Scientist: The target is an ABC transporter domain-containing protein: MSLLSVRGVVAGYGAATILNGVDIALNQGEIGVIVGPNGAGKSTTLKAIFGLLRVSAGTITFDGQDITNRPTESLSALRMAFVPQEHNVFKTLSVHENLEMGAYVRRDDVSALLDRVYEIFPPLKAKRSQPAGELSGGQRQMVAVGRALMIDPKLILLDEPTAGLSPLFMSEIFDRILAINATGVTVAMVEQNARQALGIAHKGFVLTGGRNRFTDTGAALLADPDVAKSFLGG

The starting minibinder is: DESIDELADKLAKALKEVRGNEKAREYVSFATDDARALISGAKDADDDEKLRKRYKRLLRLLIKYFEEILEEFEEEEEDDQ

Structure prediction before any mutation:
């Protein structure tokens, strides 16, 4: 059974339709990657899933529940987390304080979750008292993802988590995403760096014009000459 | 010190102010639903001393953050005019 099912979703901004019947399906424990040119509907798909954008047609189900157009605050209680591309950390708060803030919905002792996040992101533990705004861009992204893990999610949505990072930090973030997934967390992410992202994906979804064009395993998409010609830079 | 109810009211006021500031709104949008959930959840934290302390800490941190963001954009706005 799919943990996440997006079926025929239509959505946009005002009169402008961006998603024109998008289909996404992920099983528990999978890494799904959405790729495509700018304007293809990649980030818009994540926003529609997380309730940040009104869906005019289609259905979204998560963990057996219809979540279509549900308020975003209700999704954290269902253990869905979203990391937007920018403005995703409390810059004046310390690393540790950012992680604590991520657990705001929890009423239990979160020390074990904090320990797990520091194990996944060792550089953050070394800098736990430092304001997040003083970190490198790559380390700030680690804080953003770590904060999202503090609800113990079943599904984490990542909007271009490697955007603007050096190749070294990009590789580091992908390694950490693999580590998160290895604990059983399902991942849906949008990436501009299609080749590298598809390399870690169980499922890839190539969108153009707000529609699905190719859907396959990450490996099959990387090997497909039509995909390589159209979306992987050659 | 301040009660949970007083801190929740203070956070609600700060949230209204950041949402009313056009420039600040973009920098806090990721946390506005969290702030609403925290305000509501904190009022139910009555029997557990450790939980009550954690909610007070979270409320204070978020109030501080929103106030700092407001100050940053109000100062920039004055300088630009």
């Amino acid at each position: 059974m799919s943990l996440l099912s997006v079926r025929g979703v239509v959505a946009g901004y005002g009169a402008a339709t961006i998603l024109n019947g998008v289909d996404i399906a992920l099983n528990q424990g999978e890494i799904g990657v959405i790729v495509g040119p700018n304007g293809a509907g990649k980030s818009t798909t994540l926003k529609a899933i997380f309730g940040l954008l009104r869906v005019s047609a289609g259905t979204i189900t998560f963990d057996g529940q219809d979540i279509t157009n549900r308020p975003t605050e209700s999704l954290s209680a269902l253990r869905m987390a979203f990391v937007p591309q920018e403005h995703n950390v409390f810059k004046t708060l310390s690393v540790h304080e950012n992680l604590e803030m991520g657990a705001y919905v929890r009423r239990d002792d979160v020390s074990a979750l904090l320990d797990r996040v520091y194990e996944i992101f060792p550089p953050l533990k070394a800098k736990r008292s430092q304001p997040a705004g003083e970190l490198s861009g790559g380390q700030r992204q680690m804080v953003a993802v770590g904060r999202a893990l503090m609800i113990d999610p079943k599904l984490i949505l990542l909007d271009e988590p490697t955007a603007g990072l050096s190749p070294l930090f990009m590789s580091e973030i992908f390694d950490r995403i693999l580590a998160i997934n290895a604990t059983g967390v399902t991942v849906a992410m949008v990436e501009q760096n299609a080749r590298q992202a598809l390399g870690i994906a169980h499922k890839g979804f190539v969108l153009t014009g707000g529609r699905n064009r190719f859907t396959d395993t990450g490996a099959a998409l990387l090997a497909d000459p039509d995909v390589a010609k159209s979306f992987l830079g050659g | 010190d301040e009660s949970i109810d007083e801190l929740a009211d203070k956070l609600a006021k700060a949230l209204k102010e950041v949402r009313g500031n056009e420039k600040a709104r973009e920098y806090v949008s990721f946390a506005t639903d969290d702030a609403r959930a925290l305000i509501s959840g904190a009022k139910d934290a009555d029997d557990d001393e450790k939980l009550r302390k954690r909610y007070k800490r979270l409320l204070r941190l978020l109030i501080k953050y929103f106030e700092e963001i407001l100050e940053e954009f109000e100062e920039e706005e004055e300088d630009d005019q």

All structures and outcomes here are computed predictions, with no binding measured.

Is binding up, down or flat after the binder change p.Arg54Val?

Colleague: Down, as predicted, so the start remains the baseline. Arg54, in helix 3, hydrogen-bonds to the backbone of target Arg106, which valine's side chain cannot do. The binder also shifts, losing contacts with target His87, Arg107 and Asp109.

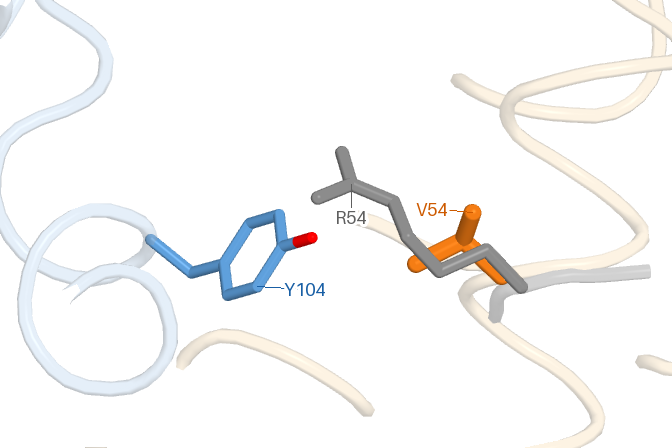
p.Arg54Val near target Tyr104, with the old binder laid onto the new pose, the old side chain gray, the new orange and the target blue. Each close-up shows one of several predicted models, with close polar atoms joined by dashes; the text follows the consensus of the predictions, so the two can differ.

Scientist: Does p.Asp33Ile, in helix 2, reduce affinity?

Colleague: No, predicted affinity increases, making this the baseline. Aspartate sits near the like-charged target Glu73. Isoleucine probably relieves that repulsion while nestling against target Phe50, Thr72 and Glu73.

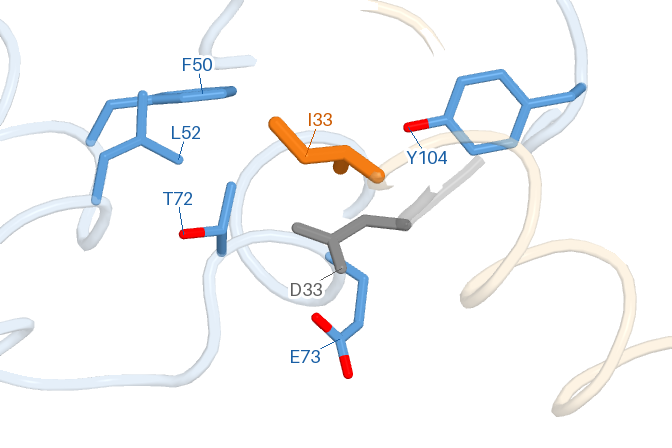
p.Asp33Ile with target Phe50, Thr72 and Glu73.

Scientist: Does p.Leu61Asp, in helix 3, favour binding or disfavour it?

Colleague: It strongly disfavours modelled binding and is dropped. Leucine lies against target Leu93, Glu97 and Met101. Aspartate keeps Leu93 but loses Met101 and brings negative charge near Glu97, apparently trading hydrophobic contact for repulsion.

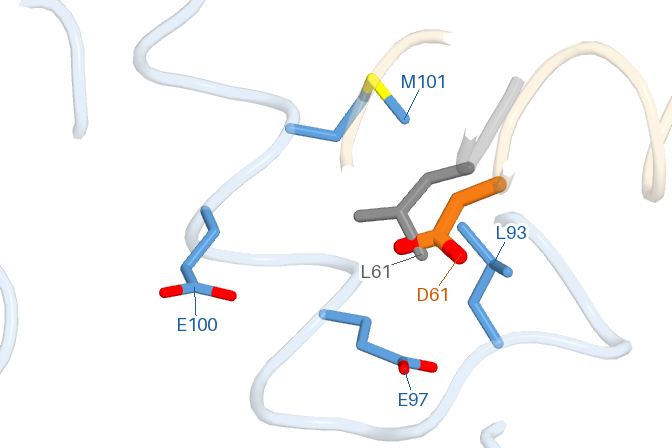
p.Leu61Asp with target Leu93, Glu97 and Met101.

Scientist: Up, down or flat after p.Arg57Tyr, also in helix 3?

Colleague: Flat in the prediction, so the baseline stays. Arginine's salt bridge to target Glu100 gives way to a hydrogen bond and close contact with the same residue, which may compensate.

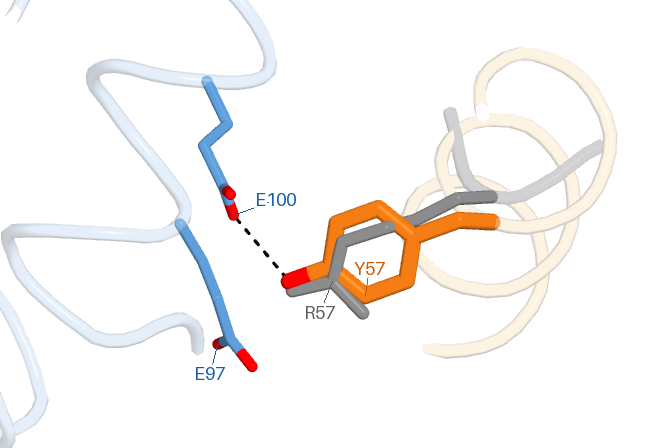
p.Arg57Tyr with target Glu97 and Glu100.

Scientist: Do p.Glu26Met and p.Leu38Val, both in helix 2, reduce affinity?

Colleague: Yes, computed affinity decreases, and neither is kept. Methionine loses Glu26's hydrogen bond to target His87, while the shorter valine still meets target Tyr104. Either change could be responsible.

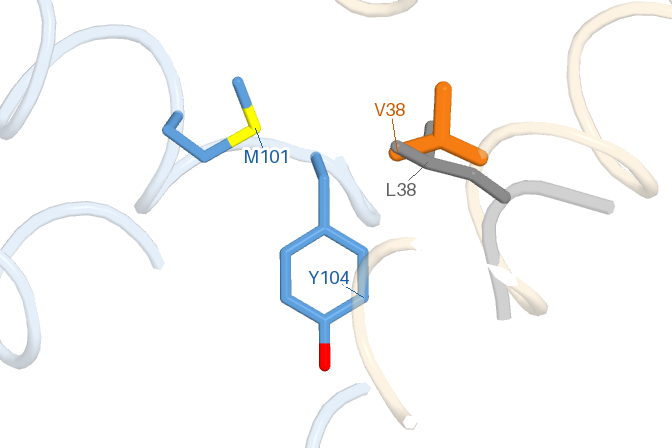
p.Leu38Val with target Met101 and Tyr104.

Scientist: Do p.Ile33Thr and, in helix 3, p.Tyr55Ser favour binding?

Colleague: They are predicted to disfavour it and are dropped. Threonine loses target Phe50, and serine loses Tyr55's hydrogen bond to the backbone of target Tyr104. Both may be too small, but this round cannot separate them.

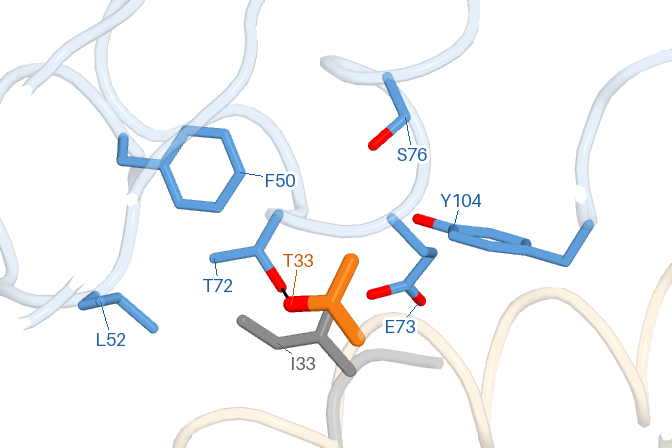
p.Ile33Thr with target Phe50, Thr72 and Glu73.

Scientist: Up, down or flat after p.Glu26Asp with p.Tyr55Glu?

Colleague: Predicted binding is down, so the baseline holds. Neither new side chain keeps a steady contact, and the hydrogen bonds to target His87 and the Tyr104 backbone disappear.

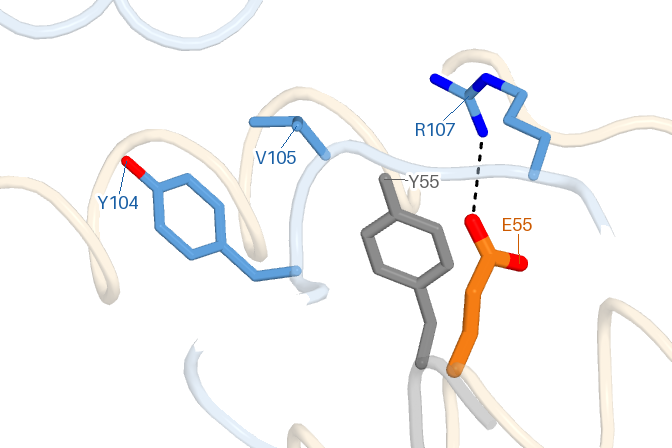
p.Tyr55Glu with target Tyr104, Val105 and Arg107.

Scientist: Do p.Ala37Asp in helix 2 and p.Ile69Glu in helix 3 reduce affinity?

Colleague: Yes, modelled affinity falls, and both are dropped. Asp37 gains a hydrogen bond to target Tyr104, and Glu69 a salt bridge to target Lys91. However, Asp37 puts negative charge beside target Glu73, and binder Ile33 loses target Thr72 and Glu73, possibly outweighing those gains.

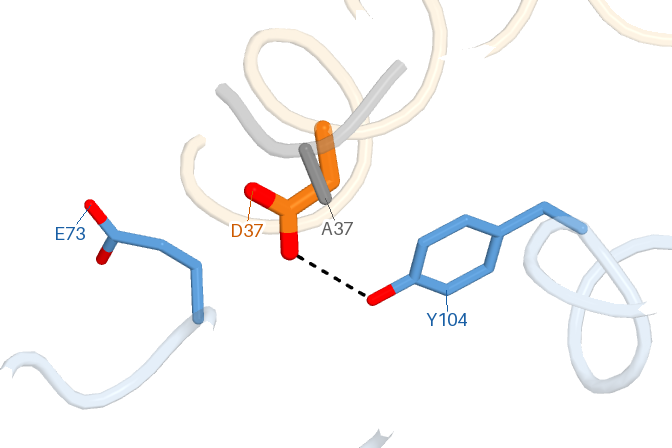
p.Ala37Asp with target Glu73 and Tyr104.

Scientist: Does p.Ala45Thr, in helix 2, favour binding or disfavour it?

Colleague: Neither, the prediction suggests, so alanine stays. Both residues only graze target Arg107.

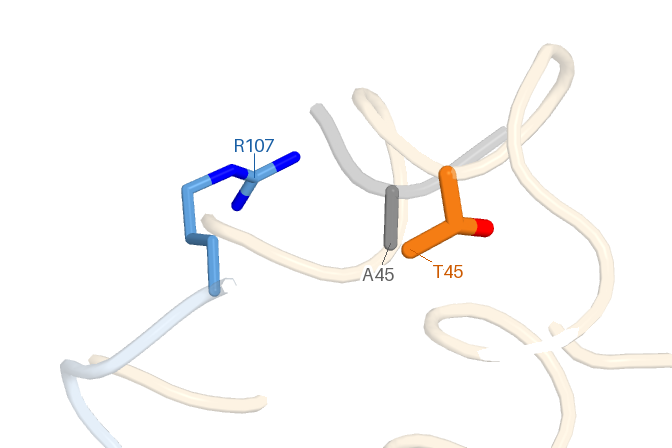
p.Ala45Thr with target Arg107.

Scientist: Up, down or flat after p.Ala37Gly with p.Tyr65His?

Colleague: Up in the prediction, and both join the baseline. In helix 3, histidine keeps tyrosine's contacts with target Phe90 and Leu93 and adds a hydrogen bond to Thr92. Glycine largely gives up alanine's contact with target Tyr104. The new bond may help, but neither change is tested alone.

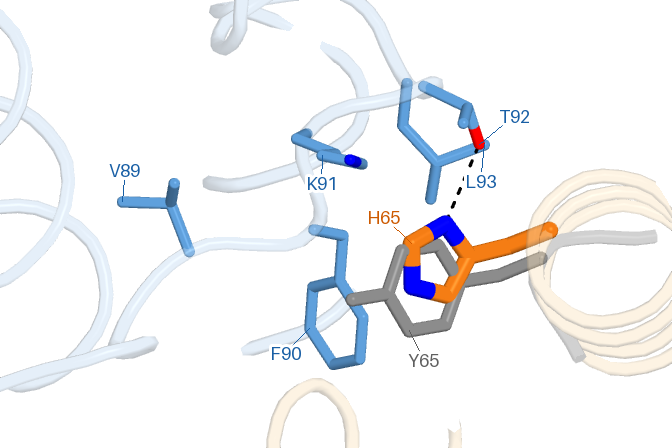
p.Tyr65His with target Phe90, Thr92 and Leu93.

Scientist: Do p.Phe30Ile, in helix 2, and p.Arg57Glu reduce affinity?

Colleague: Yes, predicted affinity falls sharply, and neither is kept. Phe30 rests against target His87, Asn88, Val89, Phe90 and Arg147, whereas isoleucine meets only Pro84. Reversing the charge at 57 also removes the salt bridge to target Glu100.

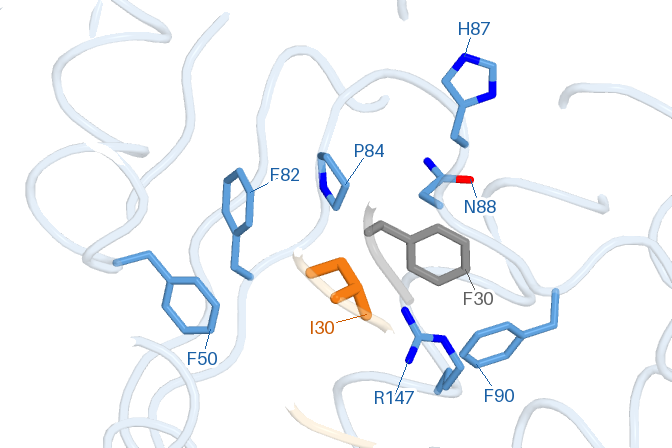
p.Phe30Ile with target Pro84, His87, Phe90 and Arg147.

Scientist: Do p.Leu38Phe and, in helix 3, p.Leu62Asn favour binding?

Colleague: They strongly disfavour computed binding and are discarded. Phe38 meets target Tyr104 more fully than leucine does, but Asn62 loses target Phe90, keeping only Met101. Contacts with target His87, Lys91 and Thr92 go too. A polar amide may suit this hydrophobic patch poorly, though the bulkier Phe38 could contribute.

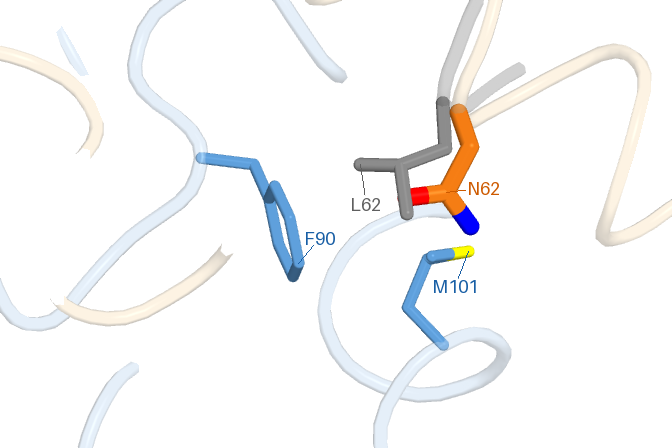
p.Leu62Asn with target Phe90 and Met101.

Scientist: Up, down or flat after p.Phe30Ile alone?

Colleague: Modelled binding is down, so phenylalanine stays. Isoleucine touches target Pro84, Asn88, Val89 and Phe90 but misses His87 and Arg147, suggesting the ring spans this site better. The steeper fall with p.Arg57Glu implies that charge reversal adds harm in that pairing.

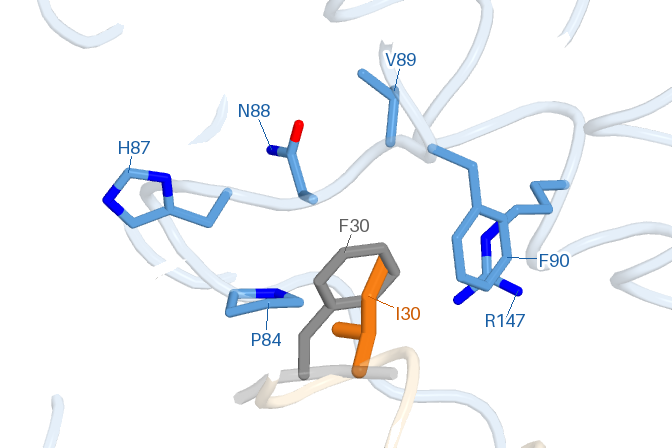
p.Phe30Ile with target His87, Asn88, Val89, Phe90 and Arg147.

Scientist: Does p.Arg54Asp reduce affinity?

Colleague: Yes, expected affinity decreases, and the baseline stands. The hydrogen bond to target Arg106's backbone vanishes again, and binder Leu58 loses target Tyr104. New contacts elsewhere, including a salt bridge from binder Arg36 to target Glu73, apparently cannot compensate.

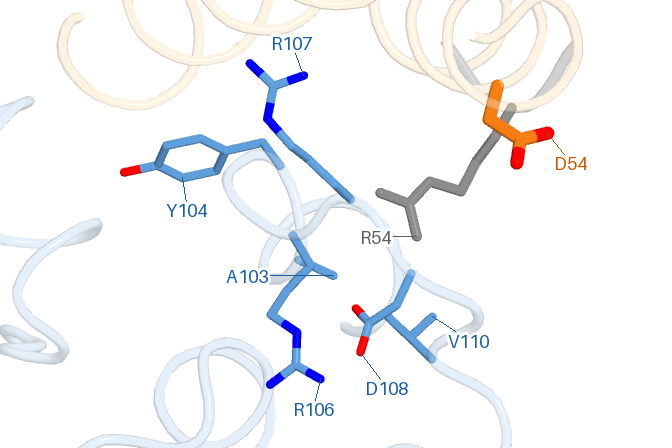
p.Arg54Asp with target Ala103, Tyr104 and Arg106.

Scientist: Does p.Phe30Ile with p.Leu58Ile, in helix 3, favour binding?

Colleague: The pair strongly disfavours predicted binding and is dropped. Ile30 reaches only target Pro84, while Ile58 keeps target Met101 and Tyr104 but loses Glu100. The fall exceeds that for p.Phe30Ile alone, so branching nearer the backbone at 58 may worsen the fit.

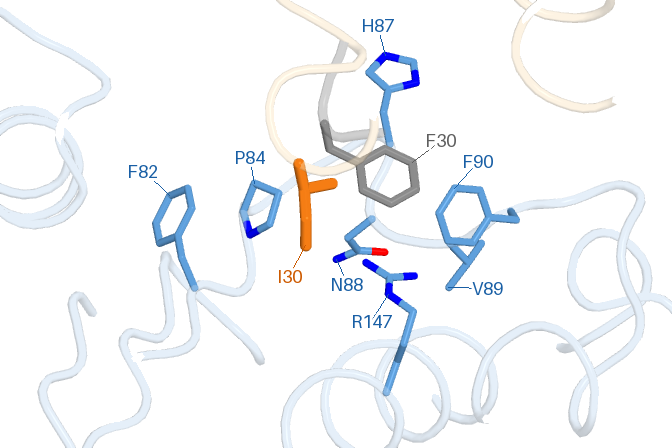
p.Phe30Ile with target Pro84, His87 and Phe90.

Scientist: Up, down or flat after p.Glu26Lys with p.Arg57His?

Colleague: Computed binding is flat, leaving the baseline unchanged. Lysine loses the hydrogen bond to target His87 but removes a negative charge near target Glu86, perhaps an even trade. Histidine replaces the salt bridge to target Glu100 with a hydrogen bond.

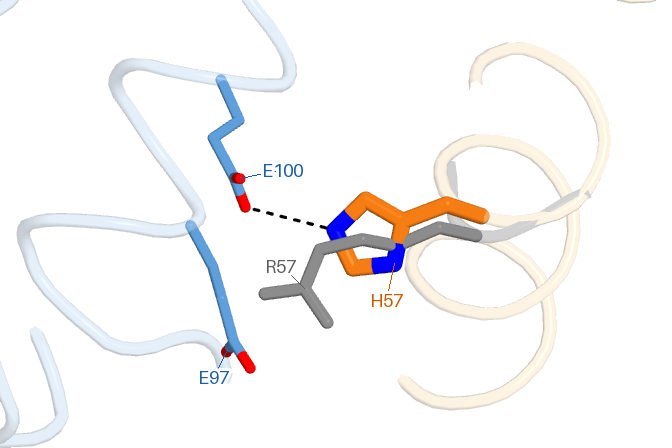
p.Arg57His with target Glu97 and Glu100.

Scientist: Do p.Asp34Tyr, in helix 2, and p.Arg54Lys reduce affinity?

Colleague: No, predicted affinity increases, and both are kept. Aspartate touches target Tyr104 and forms a salt bridge with Arg147. Tyrosine lies against both, hydrogen-bonds to Arg147 and also reaches target Phe90 and Met101. Lysine keeps the bond to target Arg106's backbone and adds one to Ala103's. Either change could explain the gain.

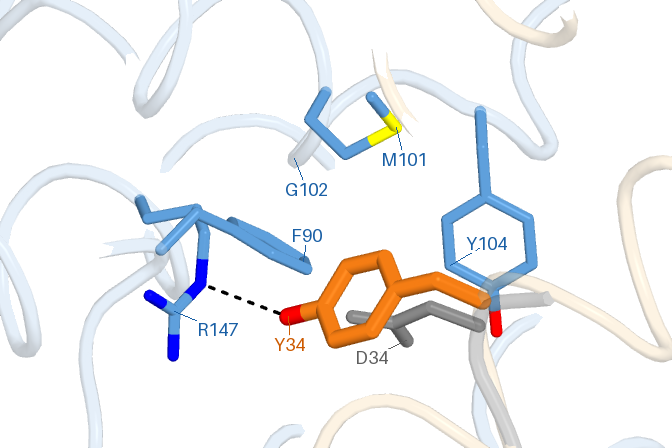
p.Asp34Tyr with target Phe90, Met101, Tyr104 and Arg147.

Scientist: Which design is best overall?

Colleague: The one carrying p.Asp33Ile, p.Asp34Tyr, p.Ala37Gly, p.Arg54Lys and p.Tyr65His, predicted to bind far better than the start: DESIDELADKLAKALKEVRGNEKAREYVSFATIYARGLISGAKDADDDEKLRKKYKRLLRLLIKHFEEILEEFEEEEEDDQ

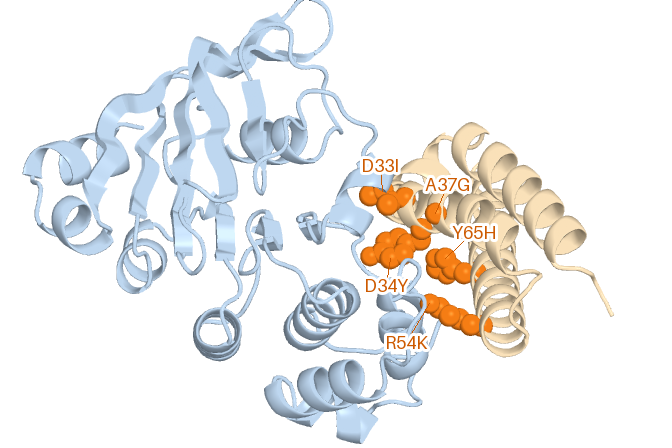
The final complex, with the target pale blue, the binder pale orange and side chains differing from the start as orange spheres.

Scientist: What does this target want from a binder?

Colleague: The predictions favour a hydrophobic face built from helices 2 and 3. That means an aromatic Phe30 against the target's His87 to Phe90 loop, a nonpolar Ile33 by target Phe50, and leucines at 58, 61 and 62 over target Phe90, Leu93, Met101 and Tyr104.

Around it, they favour hydrogen-bond donors: a long, positive side chain at 54 for the target backbone, and arginine, tyrosine or histidine at 57 for target Glu100. Binder Tyr34, Tyr55 and His65 offer rings that also hydrogen-bond, though their support, like that for Gly37, comes only from paired changes.

They disfavour acidic residues near target Glu73, Glu97 or Glu100, short side chains at 54, isoleucine at 30, and polar replacements for Leu61 and probably Leu62.